# Side chains at the interface of a minibinder and RsfS

The target is the ribosomal silencing factor RsfS from Gammaproteobacteria: MQTEEIKQLVINALEDLKAKDITVIDVRGRTSVTDYMILATGTSKKHAQAVCDNASAEAKAKGLKPLGAEGRDSSDWMLLDLGDVIVHVMTEQARHFYDLERLWGEPSEAQEVQKSQEDAE

The starting design is a helical minibinder of 90 residues: MSEEEKRKKEQQKEVVREFIRKLEERRDNITYEELEELIREYGRKYGKKEPLLRYIFYMAMKIAKRHKGERVADIVDEILSFARMMLPRI

Predicted structure:
């Protein structure tokens, strides 16, 4: 299954259960561990769990075995590892607290300045 | 942020600092299998009740497995880079 097909499958599965604030972060060139991180917000821990479970079930239905899953033990942060795509479903409070979007999002100003200086050598 | 949250964050920070120190100390002598076991040990010990630590050690293991076959010191450096990036965000 191609990475873009996995990405779209996940987005559809998240939307089907009304996950909020679905954000796709392209991390290619920033880390070697995956290609995309997809973040979504559940309205409760139970909803976040259901959203994440549905994404897992839809992937399995297409023959894509998850490599790992974490957070099923009443965590406010569910992780589903589909290889080239990692899915994070969190409560709103957890999403703001852990702030993964800042970690993996757009390069920081300091990072870009350092990269330019290295290139100008 | 409450005092309880500050203490929890400091405890998480201490765990990550300890992990970094162990990796730094063993960087040149650790085998791949020992690296996986070290990461697994930290995940088992700290990951059940601490979602951020669970995430950190999950990602450390994913880095290790994705780079299996490379020089182990280089794999350790990748994990160190990730852990050091996470530390100030705790």
């Amino acid at each position: 299954m191609q990475t873009e097909e996995i990405k779209q499958l996940v987005i559809n599965a998240l939307e089907d259960l009304k996950a909020k604030d679905i954000t796709v972060i392209d991390v290619r060139g920033r880390t070697s561990v995956t290609d995309y991180m997809i973040l979504a917000t559940g309205t409760s821990k139970k909803h976040a769990q259901a959203v994440c479970d549905n994404a897992s079930a839809e992937a399995k239905a297409k023959g894509l075995k998850p490599l790992g899953a974490e957070g099923r033990d009443s965590s406010d942060w569910m992780l589903l590892d589909l290889g080239d795509v990692i899915v994070h479903v969190m409560t709103e409070q957890a999403r703001h607290f852990y702030d993964l979007e800042r970690l993996w999002g757009e390069p920081s100003e300091a990072q870009e300045v350092q990269k330019s200086q290295e290139d100008a050598e | 942020m409450s005092e309880e949250e500050k203490r929890k964050k400091e405890q998480q920070k201490e765990v990550v600092r300890e992990f970094i120190r162990k990796l730094e100390e063993r960087r040149d002598n650790i085998t791949y299998e020992e690296l996986e076991e070290l990461i697994r040990e930290y995940g088992r010990k700290y990951g059940k009740k601490e979602p951020l630590l669970r995430y950190i050690f999950y990602m450390a293991m994913k880095i290790a497995k994705r780079h299996k076959g490379e020089r182990v010191a280089d794999i350790v450096d990748e994990i160190l880079s990730f852990a050091r990036m996470m530390l100030p965000r705790i």

The site on the target spans a sheet carrying hydrophobic M37, W77, L79 and I86 alongside acidic E70 and D81. It also takes in the target's loop at S32 and V33 and a helical stretch from F97 to W104. The binder lays helix 3 across the sheet and loop, while helix 4 meets the helical stretch.

Every structure and every effect on binding here is a computed prediction rather than a measurement. Each trial makes one or more swaps in the template, the best design so far, and is compared with it. Target residues are identified as such; all others belong to the binder.

## Helix 2 and the end of helix 3

Problem 1. Is the K48R variant predicted to retain less affinity than the template?

Solution. No, it retains about the same, and the template stays. Position 48, on helix 2, makes no lasting contact with the target as either lysine or arginine, and the swap preserves its charge.

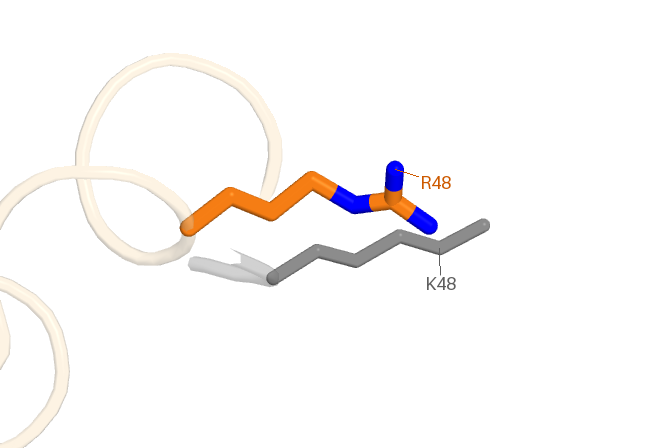
Binder swap K48R, with the old side chain gray and the new one orange; target residues, blue in close-ups, are too distant to appear here. Dashes in these pictures mark polar contacts in a single prediction; the description keeps to bonds found in a majority of the models.

Problem 2. Estimate whether K9T, I63M and R66F together improve, impair or maintain binding.

Solution. They likely maintain it, by the prediction, and are not kept. On helix 1, T9 loses a glancing contact with target F97. On helix 3, M63 covers target V33 as isoleucine did. R66 gives up a salt bridge to target D84 and hydrogen bonds to the backbone of target S32 and V33, while F66 lies against that loop instead. The new packing may offset the lost polar bonds.

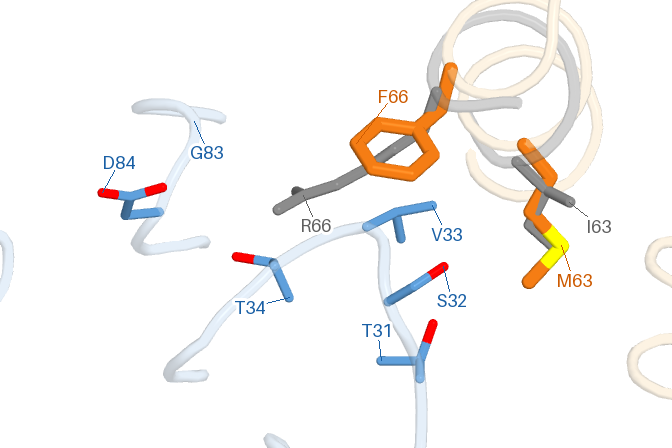
Binder swaps R66F and I63M beside target S32, V33 and D84.

Problem 3. Quick sanity check on R66T: gain, loss or wash?

Solution. A predicted wash, so the template stands. The short threonine still meets target V33 but loses arginine's salt bridge and backbone hydrogen bonds. Those bonds apparently add little, perhaps because water competes well for the same groups.

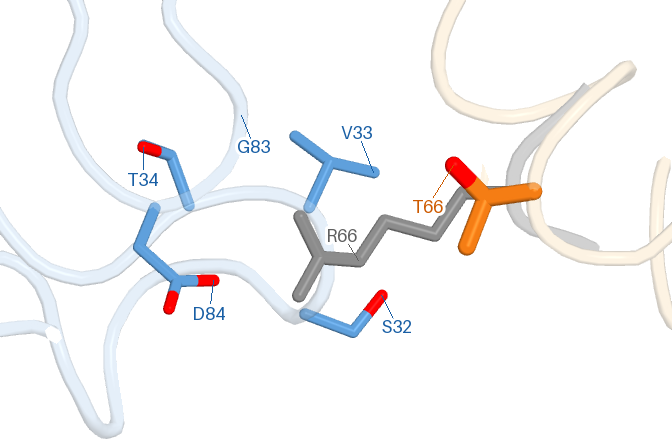
Binder swap R66T near target S32, V33 and D84.

## Helices 1 and 4 and the edges of the site

Problem 4. Claim: the M86Q variant and the template bind about equally. True or false?

Solution. False; the variant is predicted to bind better and becomes the template. On helix 4, methionine rests against target L103, whereas glutamine only grazes target L103 and W104. Elsewhere, R89 gains contact with target R102 and Y55 loses contact with target L79. The credit belongs to this lone swap, though the contacts do not clearly explain why a polar side chain helps.

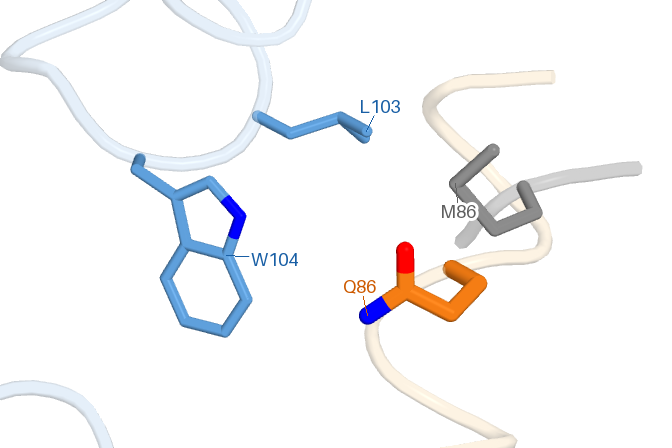
Binder swap M86Q next to target L103 and W104.

Problem 5. Does the E5P variant retain less predicted affinity than the template?

Solution. No, it holds about the same and is set aside. Proline removes the contact between this helix 1 position and target F97, while M85 shifts from target R30 to target L103. Proline usually disrupts helices, but it may be tolerated so near the start of one.

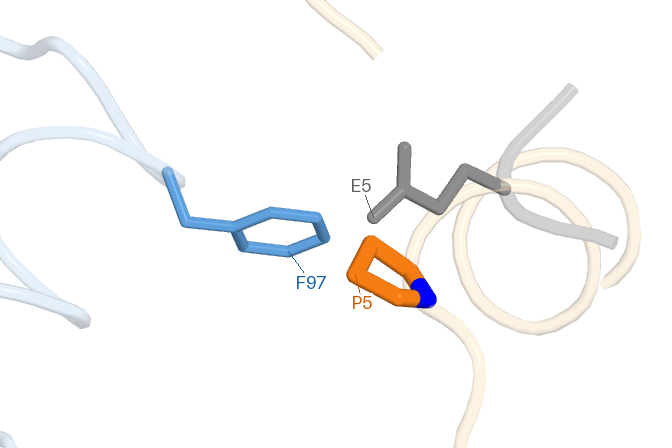
Binder swap E5P with target F97.

Problem 6. Estimate whether R66H, E78Q and Q86W improve, impair or maintain binding.

Solution. They are expected to impair it severely, and the template stays. Beforehand, R66 on helix 3 and E78 on helix 4 hydrogen-bond to target S32, and Q86 sits lightly by target L103 and W104. The variant cannot be placed reliably on the target, so its contacts are unknown. Tryptophan may be too bulky at 86, but no swap can be singled out.

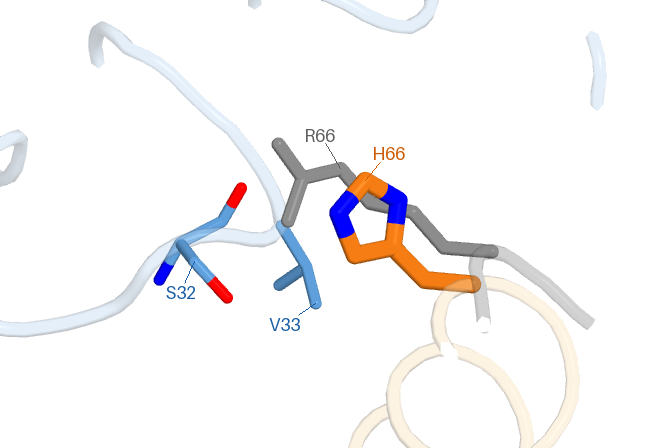
Binder swap R66H with target S32 and V33.

Problem 7. A quick check on R54E, E78L and F82H: gain, loss or wash?

Solution. A large predicted loss, so none is kept. On helix 3, position 54 still lies against target E70, but now sets one negative charge beside another. On helix 4, L78 cannot make glutamate's hydrogen bond to target S32, and H82 loses phenylalanine's contact with target W104. Both the repulsion and the lost aromatic packing are plausible causes.

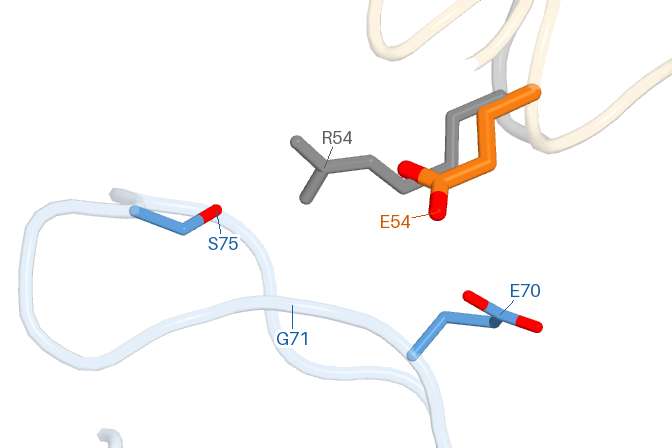
Binder swap R54E near target E70, G71 and S75.

Problem 8. Claim: the variant with K9L, R54M and R66F binds about as well as the template. True or false?

Solution. False; its predicted binding is better, and all three swaps enter the template. L9 keeps lysine's contact with target F97 without placing a positive charge near target R102. Where arginine meets only target E70, M54 also reaches target W77 and L79, a hydrophobic patch suited to its flexible, nonpolar chain. F66 trades a hydrogen bond to the backbone of target S32 for packing against target S32 and V33. Better hydrophobic matching is a reasonable reading, although the swaps' shares cannot be separated.

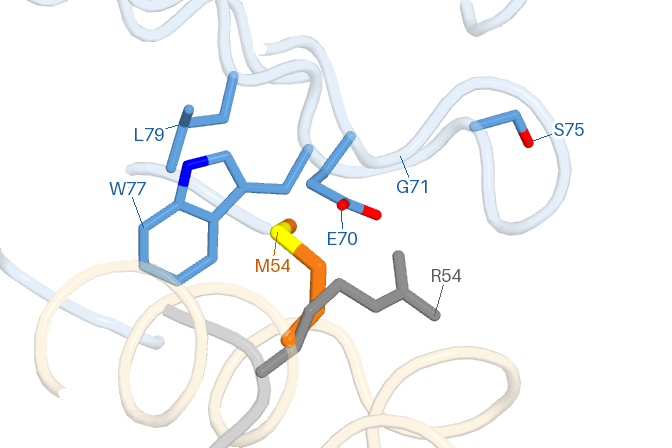
Binder swap R54M with target E70, W77 and L79.

## Helix 3 over the sheet, and the helices around it

Problem 9. With E5F, Q12Y and P51A, is the binder expected to retain less affinity than the template?

Solution. Yes, it retains less, and the swaps are dropped. On helix 1, F5 turns a faint contact with target F97 into fuller contact with target Q93 and F97, while position 12 stays off the target. On helix 3, A51 keeps proline's contact with target W77 but loses target Y98. Proline's ring may fill the space by these aromatics better than a methyl group does.

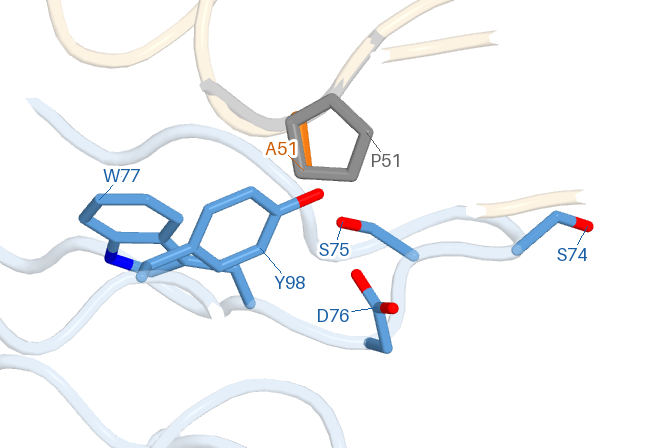
Binder swap P51A near target W77 and Y98.

Problem 10. Estimate whether E5D, K48H and Y55I improve, impair or maintain binding.

Solution. They likely impair it, by a wide computed margin, so the template holds. In the middle of helix 3, Y55 nestles against target W77, H88 and L100 and hydrogen-bonds to target W104. Isoleucine meets target W77, L79 and H88, but lacks the reach and the hydroxyl for that bond. M54 also loses its hydrophobic partners. D5 settles against target F97 and H48 loses a slight contact with target S74, changes that look minor and leave Y55I the main suspect.

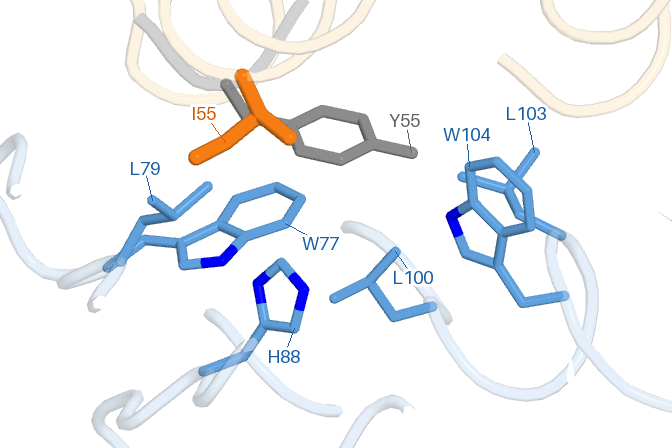
Binder swap Y55I among target W77, L79, H88, L100 and W104.

Problem 11. Quick sanity check on K48T, Y55A and P88V: gain, loss or wash?

Solution. A heavy predicted loss, and nothing carries forward. Of tyrosine's partners, A55 keeps only target W77. Farther off, L9 leaves target F97, and M85 leaves target L103 and W104. T48 gives up only a brush with target S74, and position 88 on helix 4 has no stable contact either way. A gap where the tyrosine ring sat is the likeliest explanation.

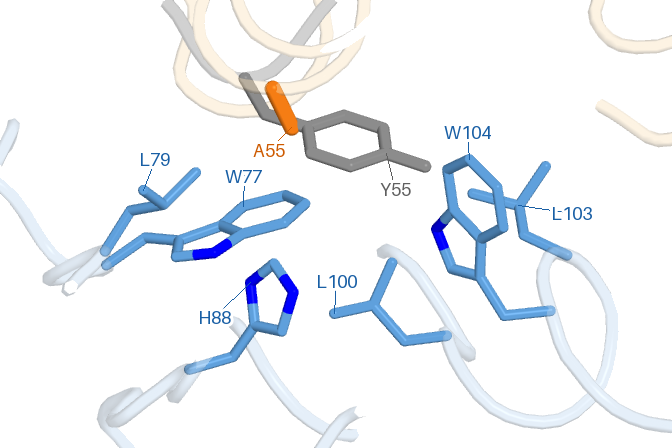
Binder swap Y55A with target W77, H88, L100 and W104.

Problem 12. Claim: the E3L variant and the template bind about equally. True or false?

Solution. True, about equally in the prediction, and the template is unchanged. Neither side chain at this helix 1 position engages the target. Nearby E5 gains a hydrogen bond to target Q93, with no evident benefit.

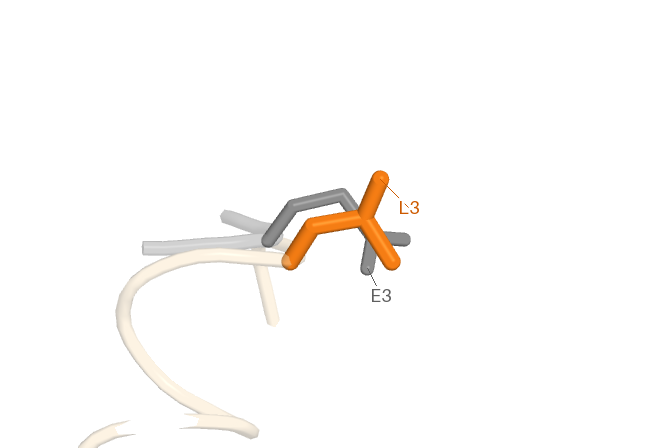
Binder swap E3L, with no target residue near enough to show.

Problem 13. Does the variant with L9I, Y55R and M59Y retain less predicted affinity than the template?

Solution. Yes, far less, and it is set aside. In the template, L9 meets target F97, Y55 sits among the target's aromatics, and M59 on helix 3 rests on target I86. The variant has no dependable modelled arrangement to compare. Burying a charge at 55 or crowding the sheet at 59 could be costly, but that is an inference from chemistry alone.

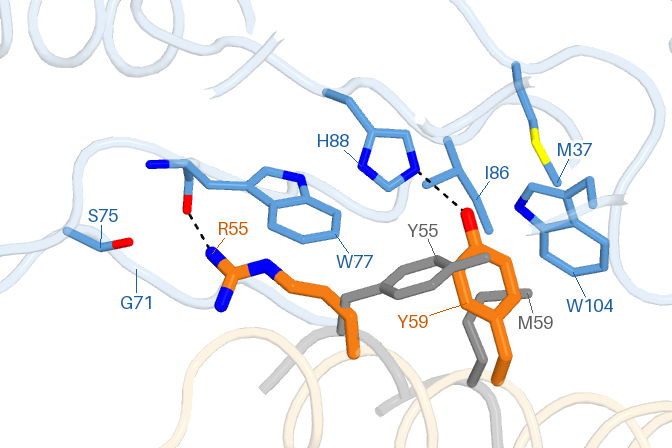
Binder swaps Y55R and M59Y with target M37, W77, I86, H88 and W104.

Problem 14. Estimate whether E3L, L9I and A83L improve, impair or maintain binding.

Solution. They are predicted to improve it, and this variant becomes the template. I9 lies against target F97 as leucine did, while positions 3 and 83 stay clear of the target. The changes appear elsewhere: M59 reaches target M37, Q86 hydrogen-bonds to the backbone of target L103, and the backbone of R89 bonds to target R102. In exchange, M85 loses target L103 and R89 loses its bond to the backbone of target Y98. E3L alone was neutral, which points toward the other swaps or the combination. The larger L83 may adjust how helix 4 sits.

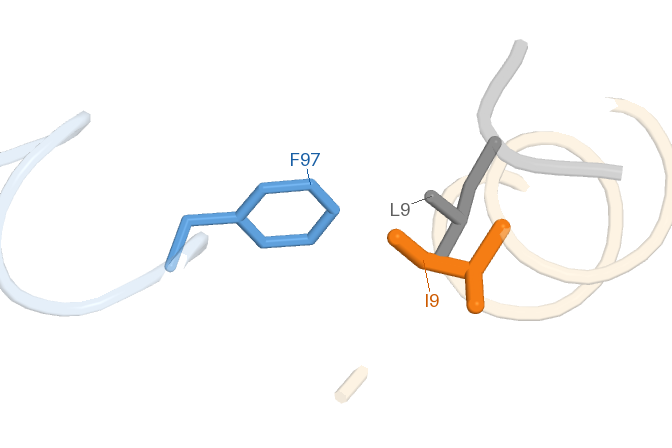
Binder swap L9I beside target F97.

## Helices 3 and 4 around target L103 and W104

Problem 15. A quick check on M59F, F66I and F82I: gain, loss or wash?

Solution. A large computed loss, so the template remains. F59 keeps target M37 and adds target T31, V33 and W104, but gives up target I86. I66 holds target V33 without target S32, and I82 still meets target W104. Q86 loses its bond to target L103. A rigid ring at 59 may wedge the surfaces apart, or isoleucine may replace the other rings poorly; new neighbors do not guarantee a better fit.

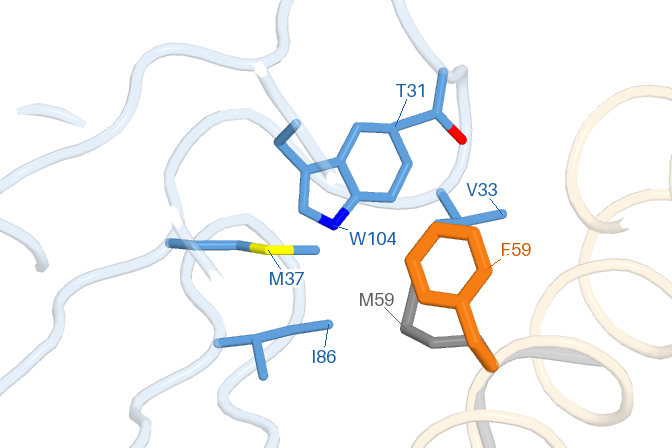
Binder swap M59F among target T31, V33, M37, I86 and W104.

Problem 16. Claim: the I90M variant and the template bind about equally. True or false?

Solution. True, their modelled binding is similar, and I90 stays. The backbone of this terminal residue hydrogen-bonds to target R102, whereas M90 only skims target R102 and L103. Chain ends are often mobile, which may be why the bond matters little.

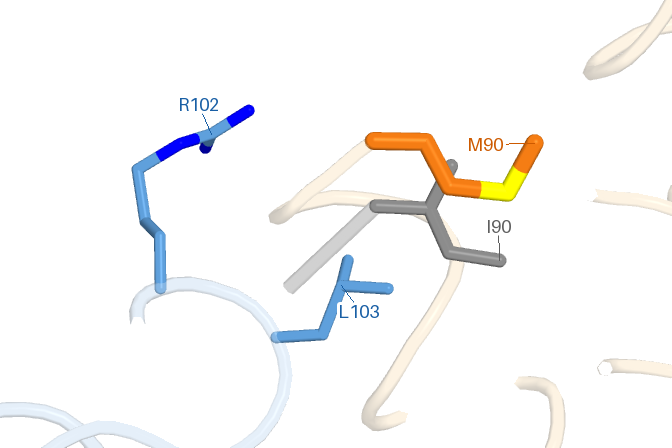
Binder swap I90M near target R102 and L103.

Problem 17. With E5D, Y55W and K62S, is the binder predicted to retain less affinity than the template?

Solution. Yes, much less, and the swaps are dropped. D5 loses contact with target F97. W55 spreads onto target M37 and L79 but forfeits the hydrogen bond to target W104. On helix 3, K62 forms a salt bridge with target D81, bonds to the backbone of target V33 and lies along target I86; the short serine scarcely reaches even target V33. Either helix 3 swap could account for the result, since each removes a well-placed polar group.

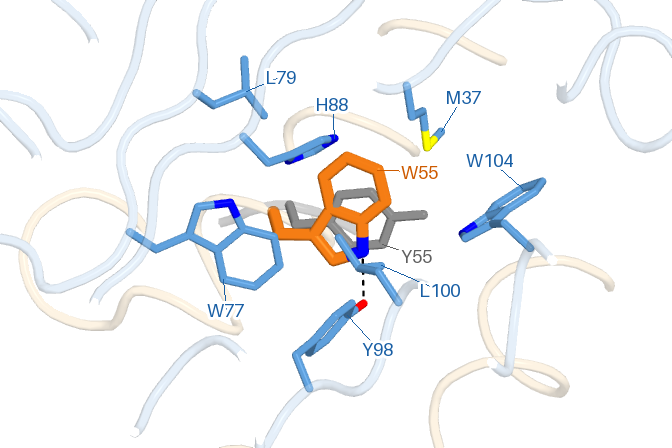
Binder swap Y55W among target M37, W77, L79, H88 and W104.

Problem 18. Estimate whether E5F, Y58I and R89M improve, impair or maintain binding.

Solution. They are expected to impair it greatly, and the template stands. F5 meets target F97 as glutamate did. On helix 3, I58 keeps target E70 and L79 but loses target G68 and D81, including tyrosine's hydrogen bond to the latter. On helix 4, M89 lies against target Y98, L100 and L103, but cannot replace arginine's hydrogen bonds to the backbone of target L103 and G105. Nonpolar contact seems a poor substitute at one or both positions.

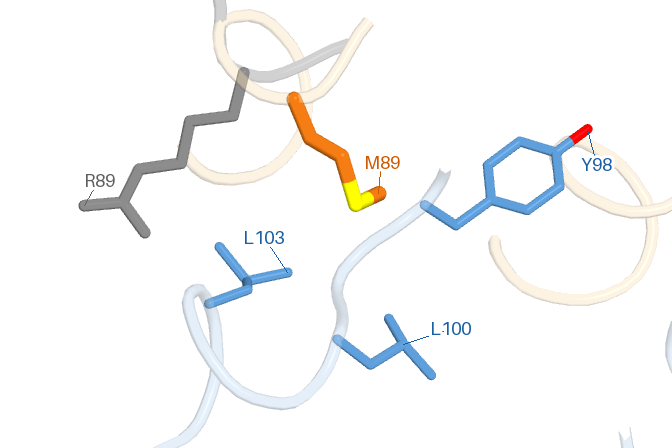
Binder swap R89M with target Y98, L100 and L103, the old binder overlaid on the new pose.

Problem 19. Quick sanity check on K48R, M54R and R89N: gain, loss or wash?

Solution. A steep predicted loss, and none is kept. Position 48 stays off the target. R54 keeps target E70 and gains a hydrogen bond to target S75, but leaves target W77 and L79. N89 stays against target R102 and L103, yet seems too short for arginine's bonds to the backbone of target L103 and G105. K48R was neutral earlier, so suspicion falls on 54 and 89.

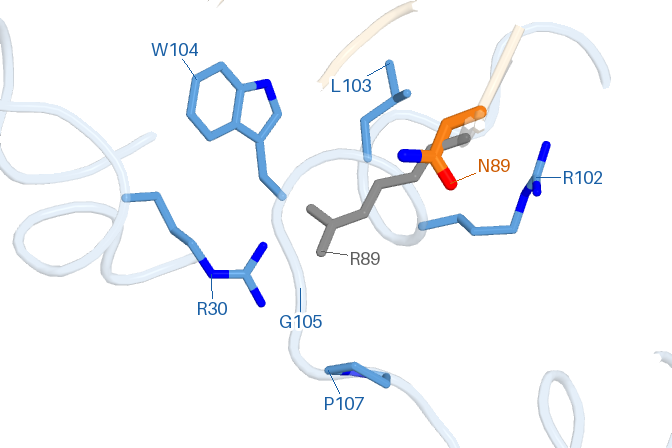
Binder swap R89N near target R30, R102, L103 and G105.

## The whole interface

The best design comes from trial 14 and is predicted to bind far better than the start. It carries E3L, K9I, R54M, R66F, A83L and M86Q: MSLEEKRKIEQQKEVVREFIRKLEERRDNITYEELEELIREYGRKYGKKEPLLMYIFYMAMKIAKFHKGERVADIVDEILSFLRMQLPRI

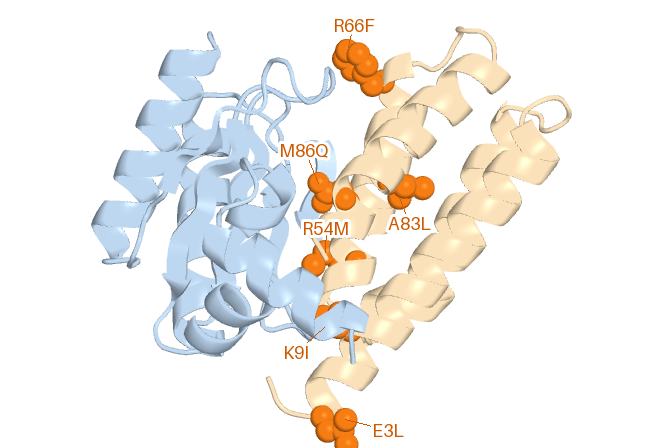
The final complex, with the target pale blue, the binder pale orange and the side chains that differ from the start as orange spheres.

What does RsfS want from a binder? The predictions favor a helix 3 that covers the target's sheet with nonpolar side chains: P51 and L52 against target W77 and Y98, M54 over target W77 and L79, and flexible M59 by target M37 and I86. Among these belong polar groups with the reach to meet their partners: Y55 for target W104, and Y58 and K62 for target D81. Every variant that replaces Y55 fares far worse, although each also carries other swaps, as do those testing its neighbors.

On the flanks, the favored design places aliphatic I9 by target F97, aromatic F82 by target W104, and the hydrogen-bond donors Q86 and R89 along the backbone near target L103. Only glutamine at 86 shows its benefit in a single swap. Positions 3, 5, 48 and 90 tolerate the single swaps tried, and position 66 can do without its salt bridge.

The predictions argue against an acid facing target E70, bulky rings at 59 or 86, and trading the hydrogen bonds of 55, 58, 62 or 89 for side chains that cannot make them.